A tryptophan on one strand of the ribosomal silencing factor RsfS, from Alphaproteobacteria, marks the site addressed here, with both greasy and charged side chains around it. The binder is a nanobody. No experiments were used: all structures and binding effects are computational predictions.

Target sequence: MREYHQVILEIFVRKIFNLLKDAIINSLENDKALDVKVIDLRKKTFIADEMIIASGTSRRHIISMAEHIKENLHKRSVNVKIEGMKKSEWILIDCNNVIVNIFLPEIRSYYNLEKVWDFQIKDRIKNQENN

Starting nanobody: DVQLVESGGGSVQAGGSLRLSCAASGRPIGLYVMAWFRQAPGKEREFVVAIDPAFDDTSYADSVKGRFTISVDNAKDTVYLQMNSLKPEDTAVYYCAARDVFLRAFSQYQYWGLGTQVTVSS

This is the structural model for those sequences.
């Protein structure tokens, strides 16, 4: 049987994850990010709990958004890894259980990450069995 | 899901060059970290080189630095391995591999080609 403190820890951990996601979304909104989308990955992959996708208007804009996310999360004792700053077309920020992707709009359309995660794990298993 | 097909293997004398290709199909290769591994007879498979096509980040094993060069043609979804100054110790089956770009650097590679033989004679 579950112990009482195990349930309390699960609730506490869930609240911490929501605070991290909310901090990231707030940072993007303050920077005037375009087309912010949140994808729940918990039923699709083990890579992370959520993926956040946003667009910026220029290379400088998406770099600034990434730097602000890094700064805001550092204040919360969360270290992040950032890829793609040099090309500044797709910036990937690994925030542990949240992965953030900031794109120039045409690059976002090309990769279409929403399509990559457009189905449930059981839908993928069913397709494999039928094929 | 991505399918990987290697080509360009063959036999060459020591000091020679070969160029391997890995053609990917199914998804844009920028969604993956692409890598080459090799396995000589009786030895464990070893890492050779990786590239992150979307970000142009590369990592080479020390044994091939300065001799091997990885490159990408994103329009053709193809990764190339230029192998120069080949040594008999480079003799192996070379495998192209891919892992989701969102996985950590030492995460297991999920997709593998069947390999191409490279033989370097003395």
């Amino acid at each position: 049987m579950r112990e009482y403190h195990q349930v309390i820890l699960e609730i506490f951990v869930r609240k911490i994850f929501n605070l991290l996601k909310d901090a990231i979304i707030n940072s993007l909104e303050n920077d005037k990010a375009l087309d912010v989308k949140v994808i729940d990955l918990r039923k699709k992959t083990f890579i992370a709990d959520e993926m956040i996708i946003a667009s910026g208007t220029s290379r400088r804009h998406i770099i600034s958004m990434a730097e602000h996310i890094k700064e805001n999360l550092h204040k919360r004792s969360v270290n992040v890894k950032i890829e793609g700053m040099k090309k500044s077309e797709w910036i990937l920020i690994d925030c542990n259980n949240v992965i953030v992707n900031i794109f120039l709009p045409e690059i976002r359309s090309y990769y279409n990450l929403e399509k990559v995660w457009d189905f449930q794990i059981k839908d993928r298993i069913k397709n494999q069995e039928n094929n | 899901d991505v399918q990987l097909v290697e080509s360009g293997g063959g036999s060459v004398q020591a000091g020679g060059s070969l160029r391997l290709s890995c053609a990917a199909s199914g998804r844009p290769i920028g969604l993956y970290v692409m890598a080459w591994f090799r396995q000589a007879p009786g030895k464990e498979r070893e890492f050779v080189v990786a590239i992150d096509p979307a970000f142009d980040d590369t990592s080479y094993a020390d044994s091939v630095k300065g001799r091997f060069t990885i490159s990408v043609d994103n329009a053709k979804d193809t990764v190339y391995l230029q192998m120069n100054s080949l040594k008999p110790e480079d003799t192996a089956v070379y495998y192209c591999a891919a892992r989701d770009v969102f996985l950590r650097a030492f995460s297991q590679y999920q997709y593998w080609g069947l390999g191409t033989q490279v033989t370097v004679s003395s």

Numbering runs sequentially along each chain, not by an antibody scheme. The target's tryptophan, Trp90, meets the binder's Ala54 and Phe55 in CDR2 and Val101 and Phe102 in CDR3. Each variant is made from, and compared with, the current lead, initially the starting nanobody.

## Variant 1: position 100

What does D100N do in CDR3?

Result: It is predicted to diminish binding sharply. The binder's Asp100 only grazes the target's Ile47 and Trp117, yet with asparagine the complex cannot be modelled reliably. The contacts do not explain this; perhaps the aspartate helps shape the loop.

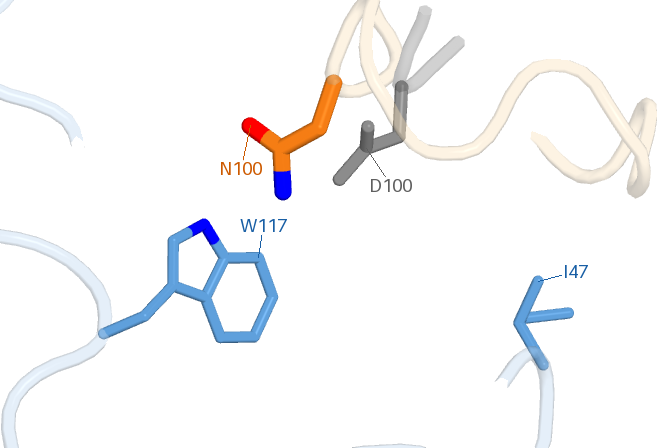
D100N beside the target's Ile47 and Trp117, with the old side chain gray, the new one orange and target residues blue. The close-ups each come from a single predicted structure, whose polar contacts are dashed; the text goes by what most predictions agree on, which may be fewer bonds.

## Variant 2: positions 31 and 55

What if L31Y in CDR1 accompanies F55L in CDR2?

Result: The pair is predicted to diminish binding greatly. The binder's Leu31 rests against the target's Tyr111, while its Phe55 covers the target's Glu83, Gly84, Trp90 and Leu92. The variant has no dependable placement, and either edit could be responsible.

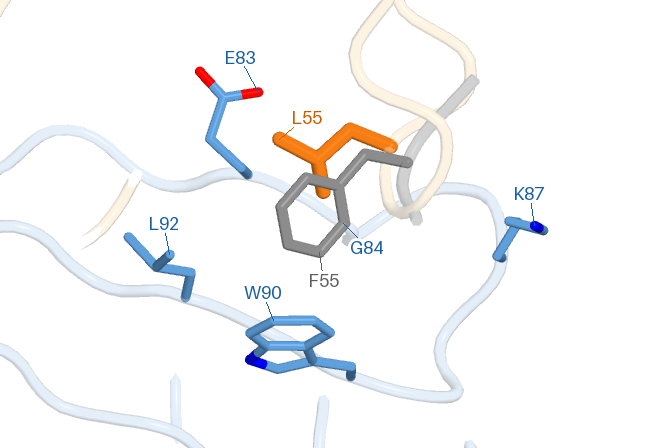
F55L, laid onto the earlier design's pose, near the target's Glu83, Trp90 and Leu92.

## Variant 3: positions 31 and 55

How does L31Y fare with F55D?

Result: This too is predicted to diminish binding severely, leaving the pose uncertain. Aspartate would replace a ring with a negative charge near the target's Glu83, a plausible mismatch, though its effect is not separated from the tyrosine's.

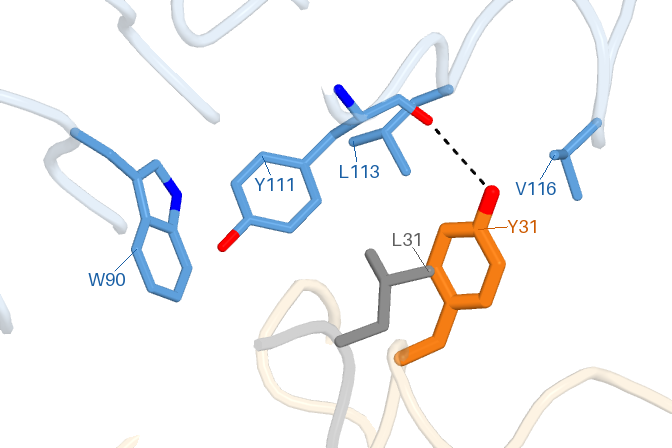
L31Y near the target's Trp90, Tyr111, Leu113 and Val116.

## Variant 4: positions 27 and 53

What follows from two lysines, R27K in CDR1 and P53K in CDR2?

Result: They are predicted to diminish binding. Position 27 trades a faint contact with the target's Val116 for one with Gln120, and position 53 still just brushes the target's Lys87. Elsewhere, the binder's Arg104 gains contact with the target's Asp94, but Pro28 leaves the target's Tyr110 and Tyr111, and Asp56 loses its salt bridge to the target's Lys87. Those losses may outweigh the gain.

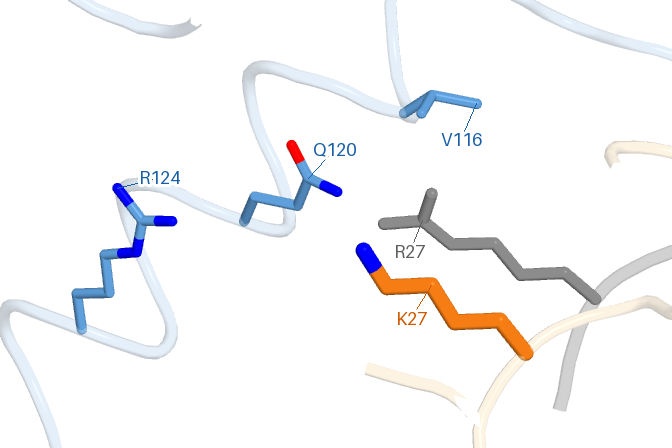
R27K near the target's Val116, Gln120 and Arg124.

## Variant 5: position 31

What about L31F alone?

Result: It is predicted to diminish binding markedly, with no trustworthy pose. The binder's leucine may fit against the target's Tyr111 in a way a larger, rigid ring cannot, which would also agree with both tyrosine variants.

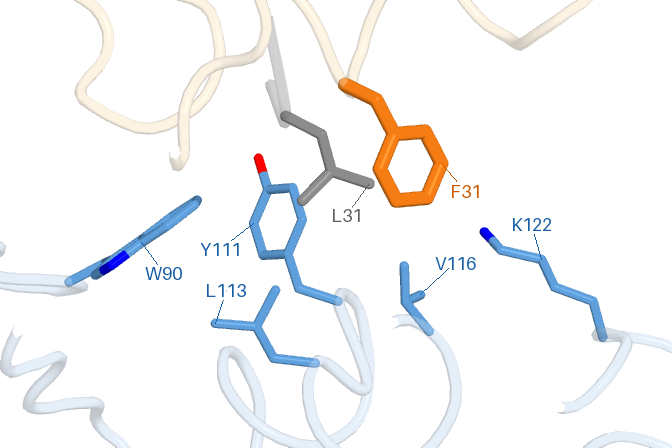
L31F near the target's Trp90, Tyr111 and Leu113.

## Variant 6: position 56

How does CDR2 respond to D56W?

Result: The edit is predicted to diminish binding steeply. The binder's Asp56 forms a salt bridge with the target's Lys87, which tryptophan cannot do. Lost charge or added bulk may be why no reliable pose emerges.

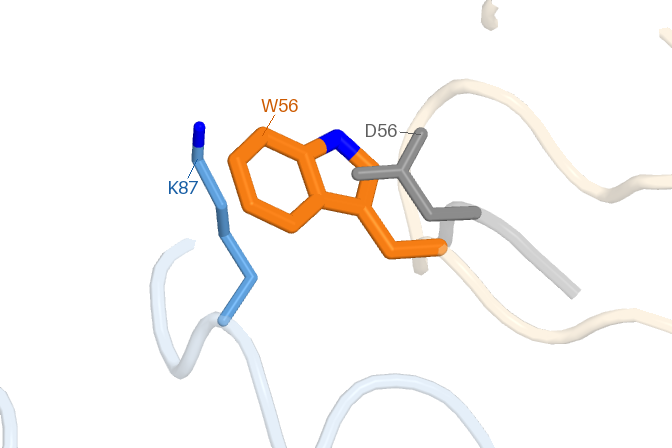
D56W beside the target's Lys87.

## Variant 7: positions 54 and 55

What happens with the neighbouring edits A54Q and F55N?

Result: Together they are predicted to diminish binding greatly, and the placement becomes doubtful. Both original side chains lie against the target's Trp90, whose ring probably suits nonpolar partners better than amides.

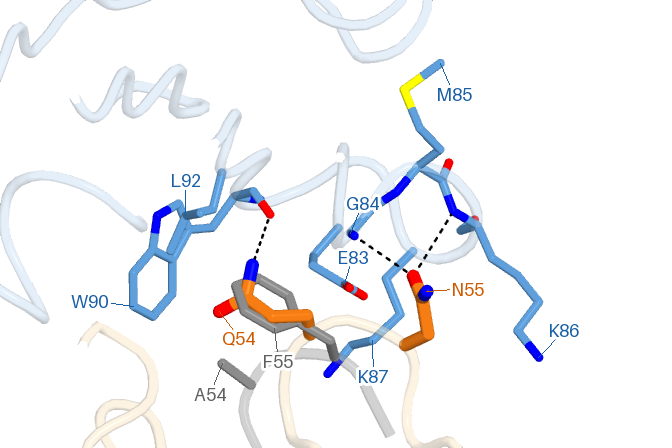
A54Q and F55N near the target's Glu83, Gly84, Trp90 and Leu92.

## Variant 8: positions 30 and 100

What comes of G30L in CDR1 with D100G in CDR3?

Result: The combination is predicted to diminish binding sharply, without a dependable pose. The binder's Gly30 only skims the target's Trp90 and Tyr111, and Asp100 is similarly peripheral. Adding or removing a glycine changes backbone freedom, so either loop might be disturbed.

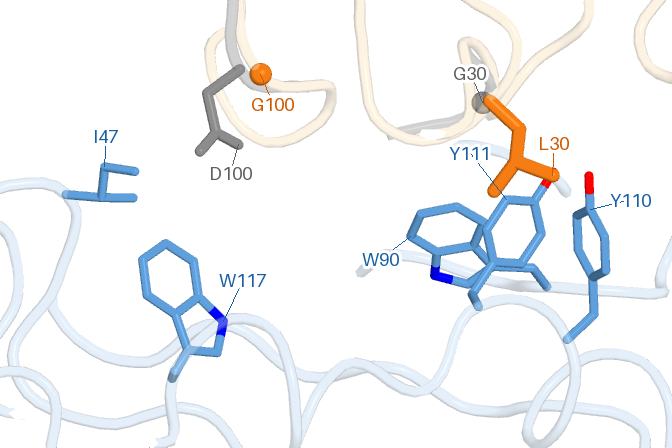
G30L and D100G, laid onto the earlier design's pose, near the target's Ile47, Trp90, Tyr111 and Trp117.

## Variant 9: positions 30 and 55

How do G30Y and F55I fare together?

Result: They are predicted to diminish binding severely, and the complex is poorly defined. Tyrosine adds bulk near the target's Tyr111, while isoleucine lacks phenylalanine's flat face for the target's Trp90 and Leu92. Either could matter.

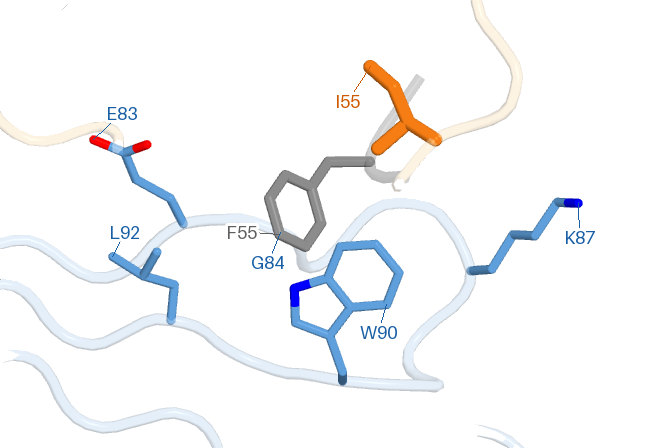
F55I near the target's Glu83, Gly84, Trp90 and Leu92.

## Variant 10: position 54

What does the longer nonpolar side chain of A54M do?

Result: It is predicted to diminish binding greatly, leaving no credible placement. Since methionine is greasy and the glutamine variant also suffers, space beside the target's Trp90 may matter more than polarity.

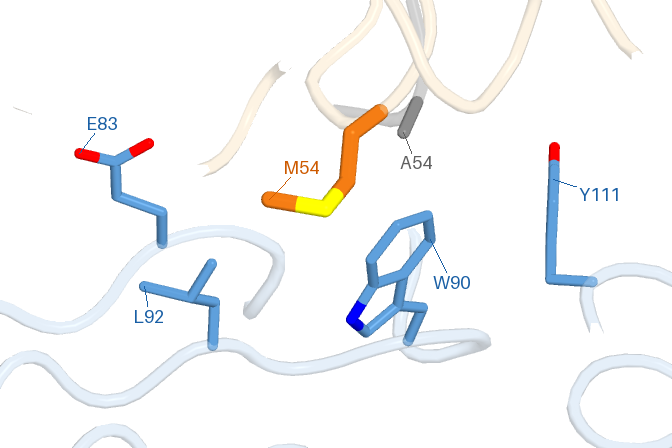
A54M near the target's Glu83, Trp90, Leu92 and Tyr111.

## Variant 11: position 27

What is the effect of R27V in CDR1?

Result: It is predicted to diminish binding markedly, and the pose becomes unreliable. The binder's Arg27 makes only glancing contact with the target's Val116, so the contacts offer no explanation.

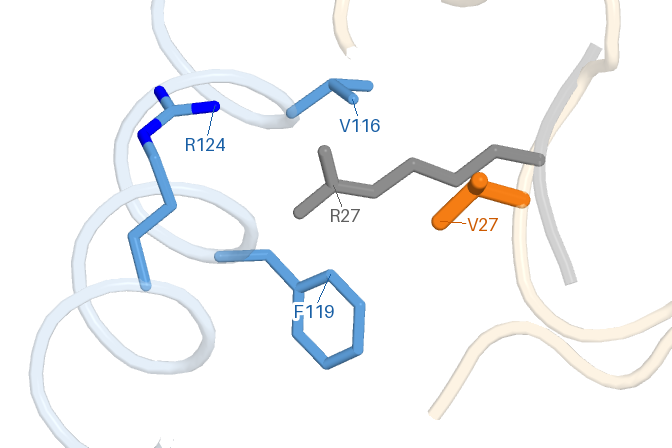
R27V near the target's Val116, Phe119 and Arg124.

## Variant 12: positions 101 and 107

What do V101I and S107A do in CDR3?

Result: They are predicted to boost binding, and this variant becomes the current lead. The binder's Ile101 sits against the target's Trp90 as valine did, perhaps more snugly with its extra carbon. Position 107 has no lasting target contact before or after, but neither edit can be credited alone.

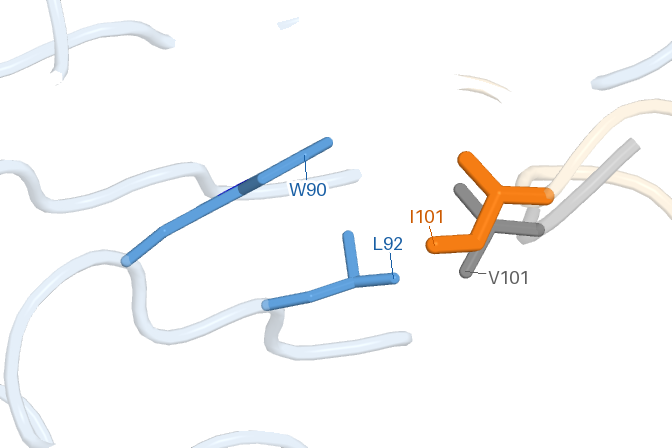
V101I beside the target's Trp90 and Leu92.

## Variant 13: position 52

What does reversing a CDR2 charge with D52K do?

Result: It is predicted to boost binding greatly, and joins V101I and S107A in the current lead. The binder's Asp52 sat near the target's Glu83, negative against negative. Lys52 lies along that glutamate and forms a salt bridge, probably turning repulsion into attraction. The binder's Arg104 also gains a hydrogen bond to the backbone of the target's Ile47.

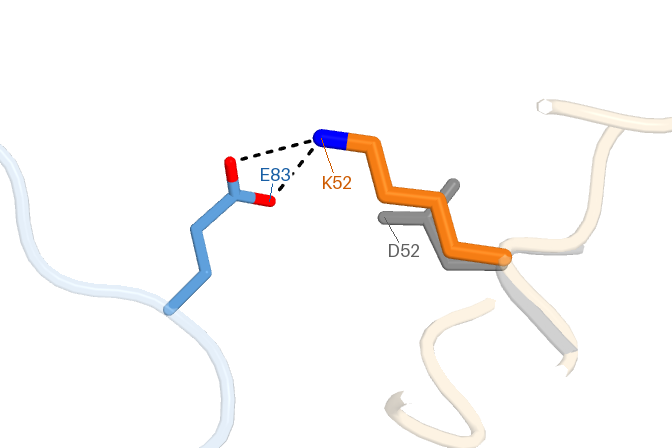
D52K beside the target's Glu83.

## Variant 14: position 30

How does the current lead respond to G30Q?

Result: The edit is predicted to diminish binding sharply. Glutamine settles against the target's Tyr111, which glycine only skimmed, but the binder's Pro28 loses the target's Tyr110. A side chain here may displace CDR1, consistent with the leucine and tyrosine variants.

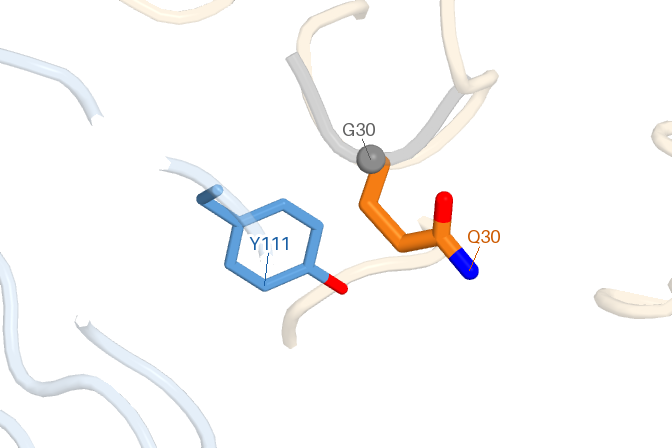
G30Q beside the target's Tyr111.

## Variant 15: positions 55 and 56

What about F55V with D56L?

Result: The pair is predicted to diminish binding severely, with the placement unresolved. In the current lead, the binder's Asp56 merely brushes the target's Lys86, while Phe55 still spans the target's Glu83, Gly84, Trp90 and Leu92. Shrinking the ring is a plausible cause, though leucine may contribute.

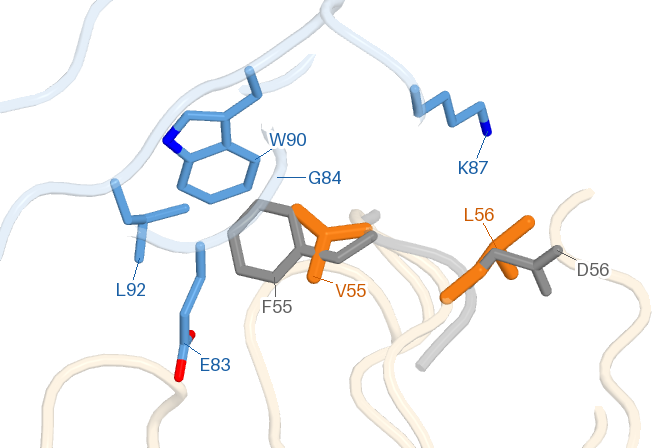
F55V and D56L near the target's Glu83, Lys87, Trp90 and Leu92.

## Variant 16: position 104

What does R104Y do in CDR3?

Result: It is predicted to diminish binding. The binder's Arg104 forms a salt bridge with the target's Asp94 and hydrogen bonds to the backbone of the target's Ile47 and Asn96. Tyrosine holds no lasting contact, suggesting that this spot needs arginine's charge and hydrogen bond donors.

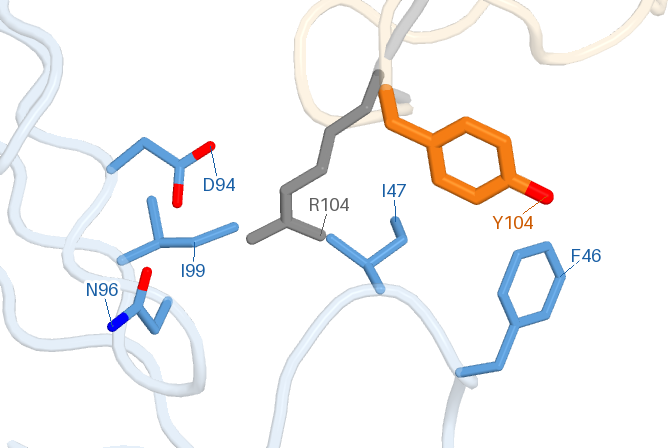
R104Y near the target's Ile47, Asp94 and Asn96.

## Variant 17: positions 55 and 57

How do the conservative edits F55Y and D57E fare?

Result: They are predicted to diminish binding greatly. The binder's Tyr55 keeps the target's Glu83, Gly84 and Trp90 but loses Leu92. Unlike Asp57, the binder's Glu57 is not close to the target's Glu83 and only grazes Gly84. The lost Leu92 contact may matter, but the edits are not separated.

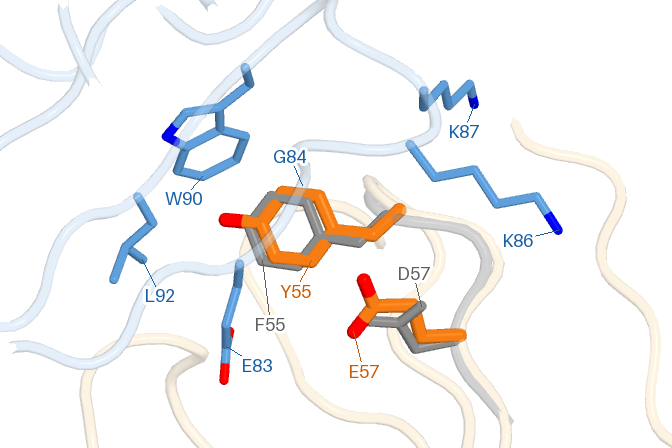
F55Y and D57E near the target's Glu83, Gly84, Trp90 and Leu92.

## What this target wants

The best design carries D52K, V101I and S107A. It has a confidently modelled interface and is predicted to bind far better than the start.

Final nanobody: DVQLVESGGGSVQAGGSLRLSCAASGRPIGLYVMAWFRQAPGKEREFVVAIKPAFDDTSYADSVKGRFTISVDNAKDTVYLQMNSLKPEDTAVYYCAARDIFLRAFAQYQYWGLGTQVTVSS

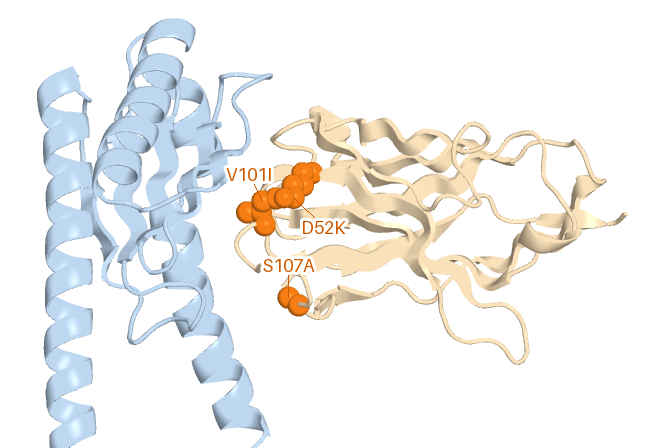
The final complex, with the target pale blue, the binder pale orange and side chains that differ from the start as orange spheres.

The predictions favor a closely fitted nonpolar cover for the target's Trp90, made by the binder's Leu31, Ala54, Phe55, Ile101 and Phe102. Phe102, never edited, also reaches the target's Ile47, Met51, Leu92, Ile99, Leu113 and Trp117. Beside this core, the binder's Leu103 meets the target's Ile47, and Pro28 meets the target's Tyr110 and Tyr111.

Around the rim, they favor positive partners for the target's acids: Lys52 for Glu83, and Arg104 for Asp94 and the nearby backbone.

They disfavor an acid at binder position 52 and larger side chains at 30, 31 and 54. Every variant replacing Phe55 fares far worse, although each carries a second edit. The binder's Arg27, Asp56 and Asp100 also seem worth keeping, since even lightly touching residues can be costly to change in these predictions.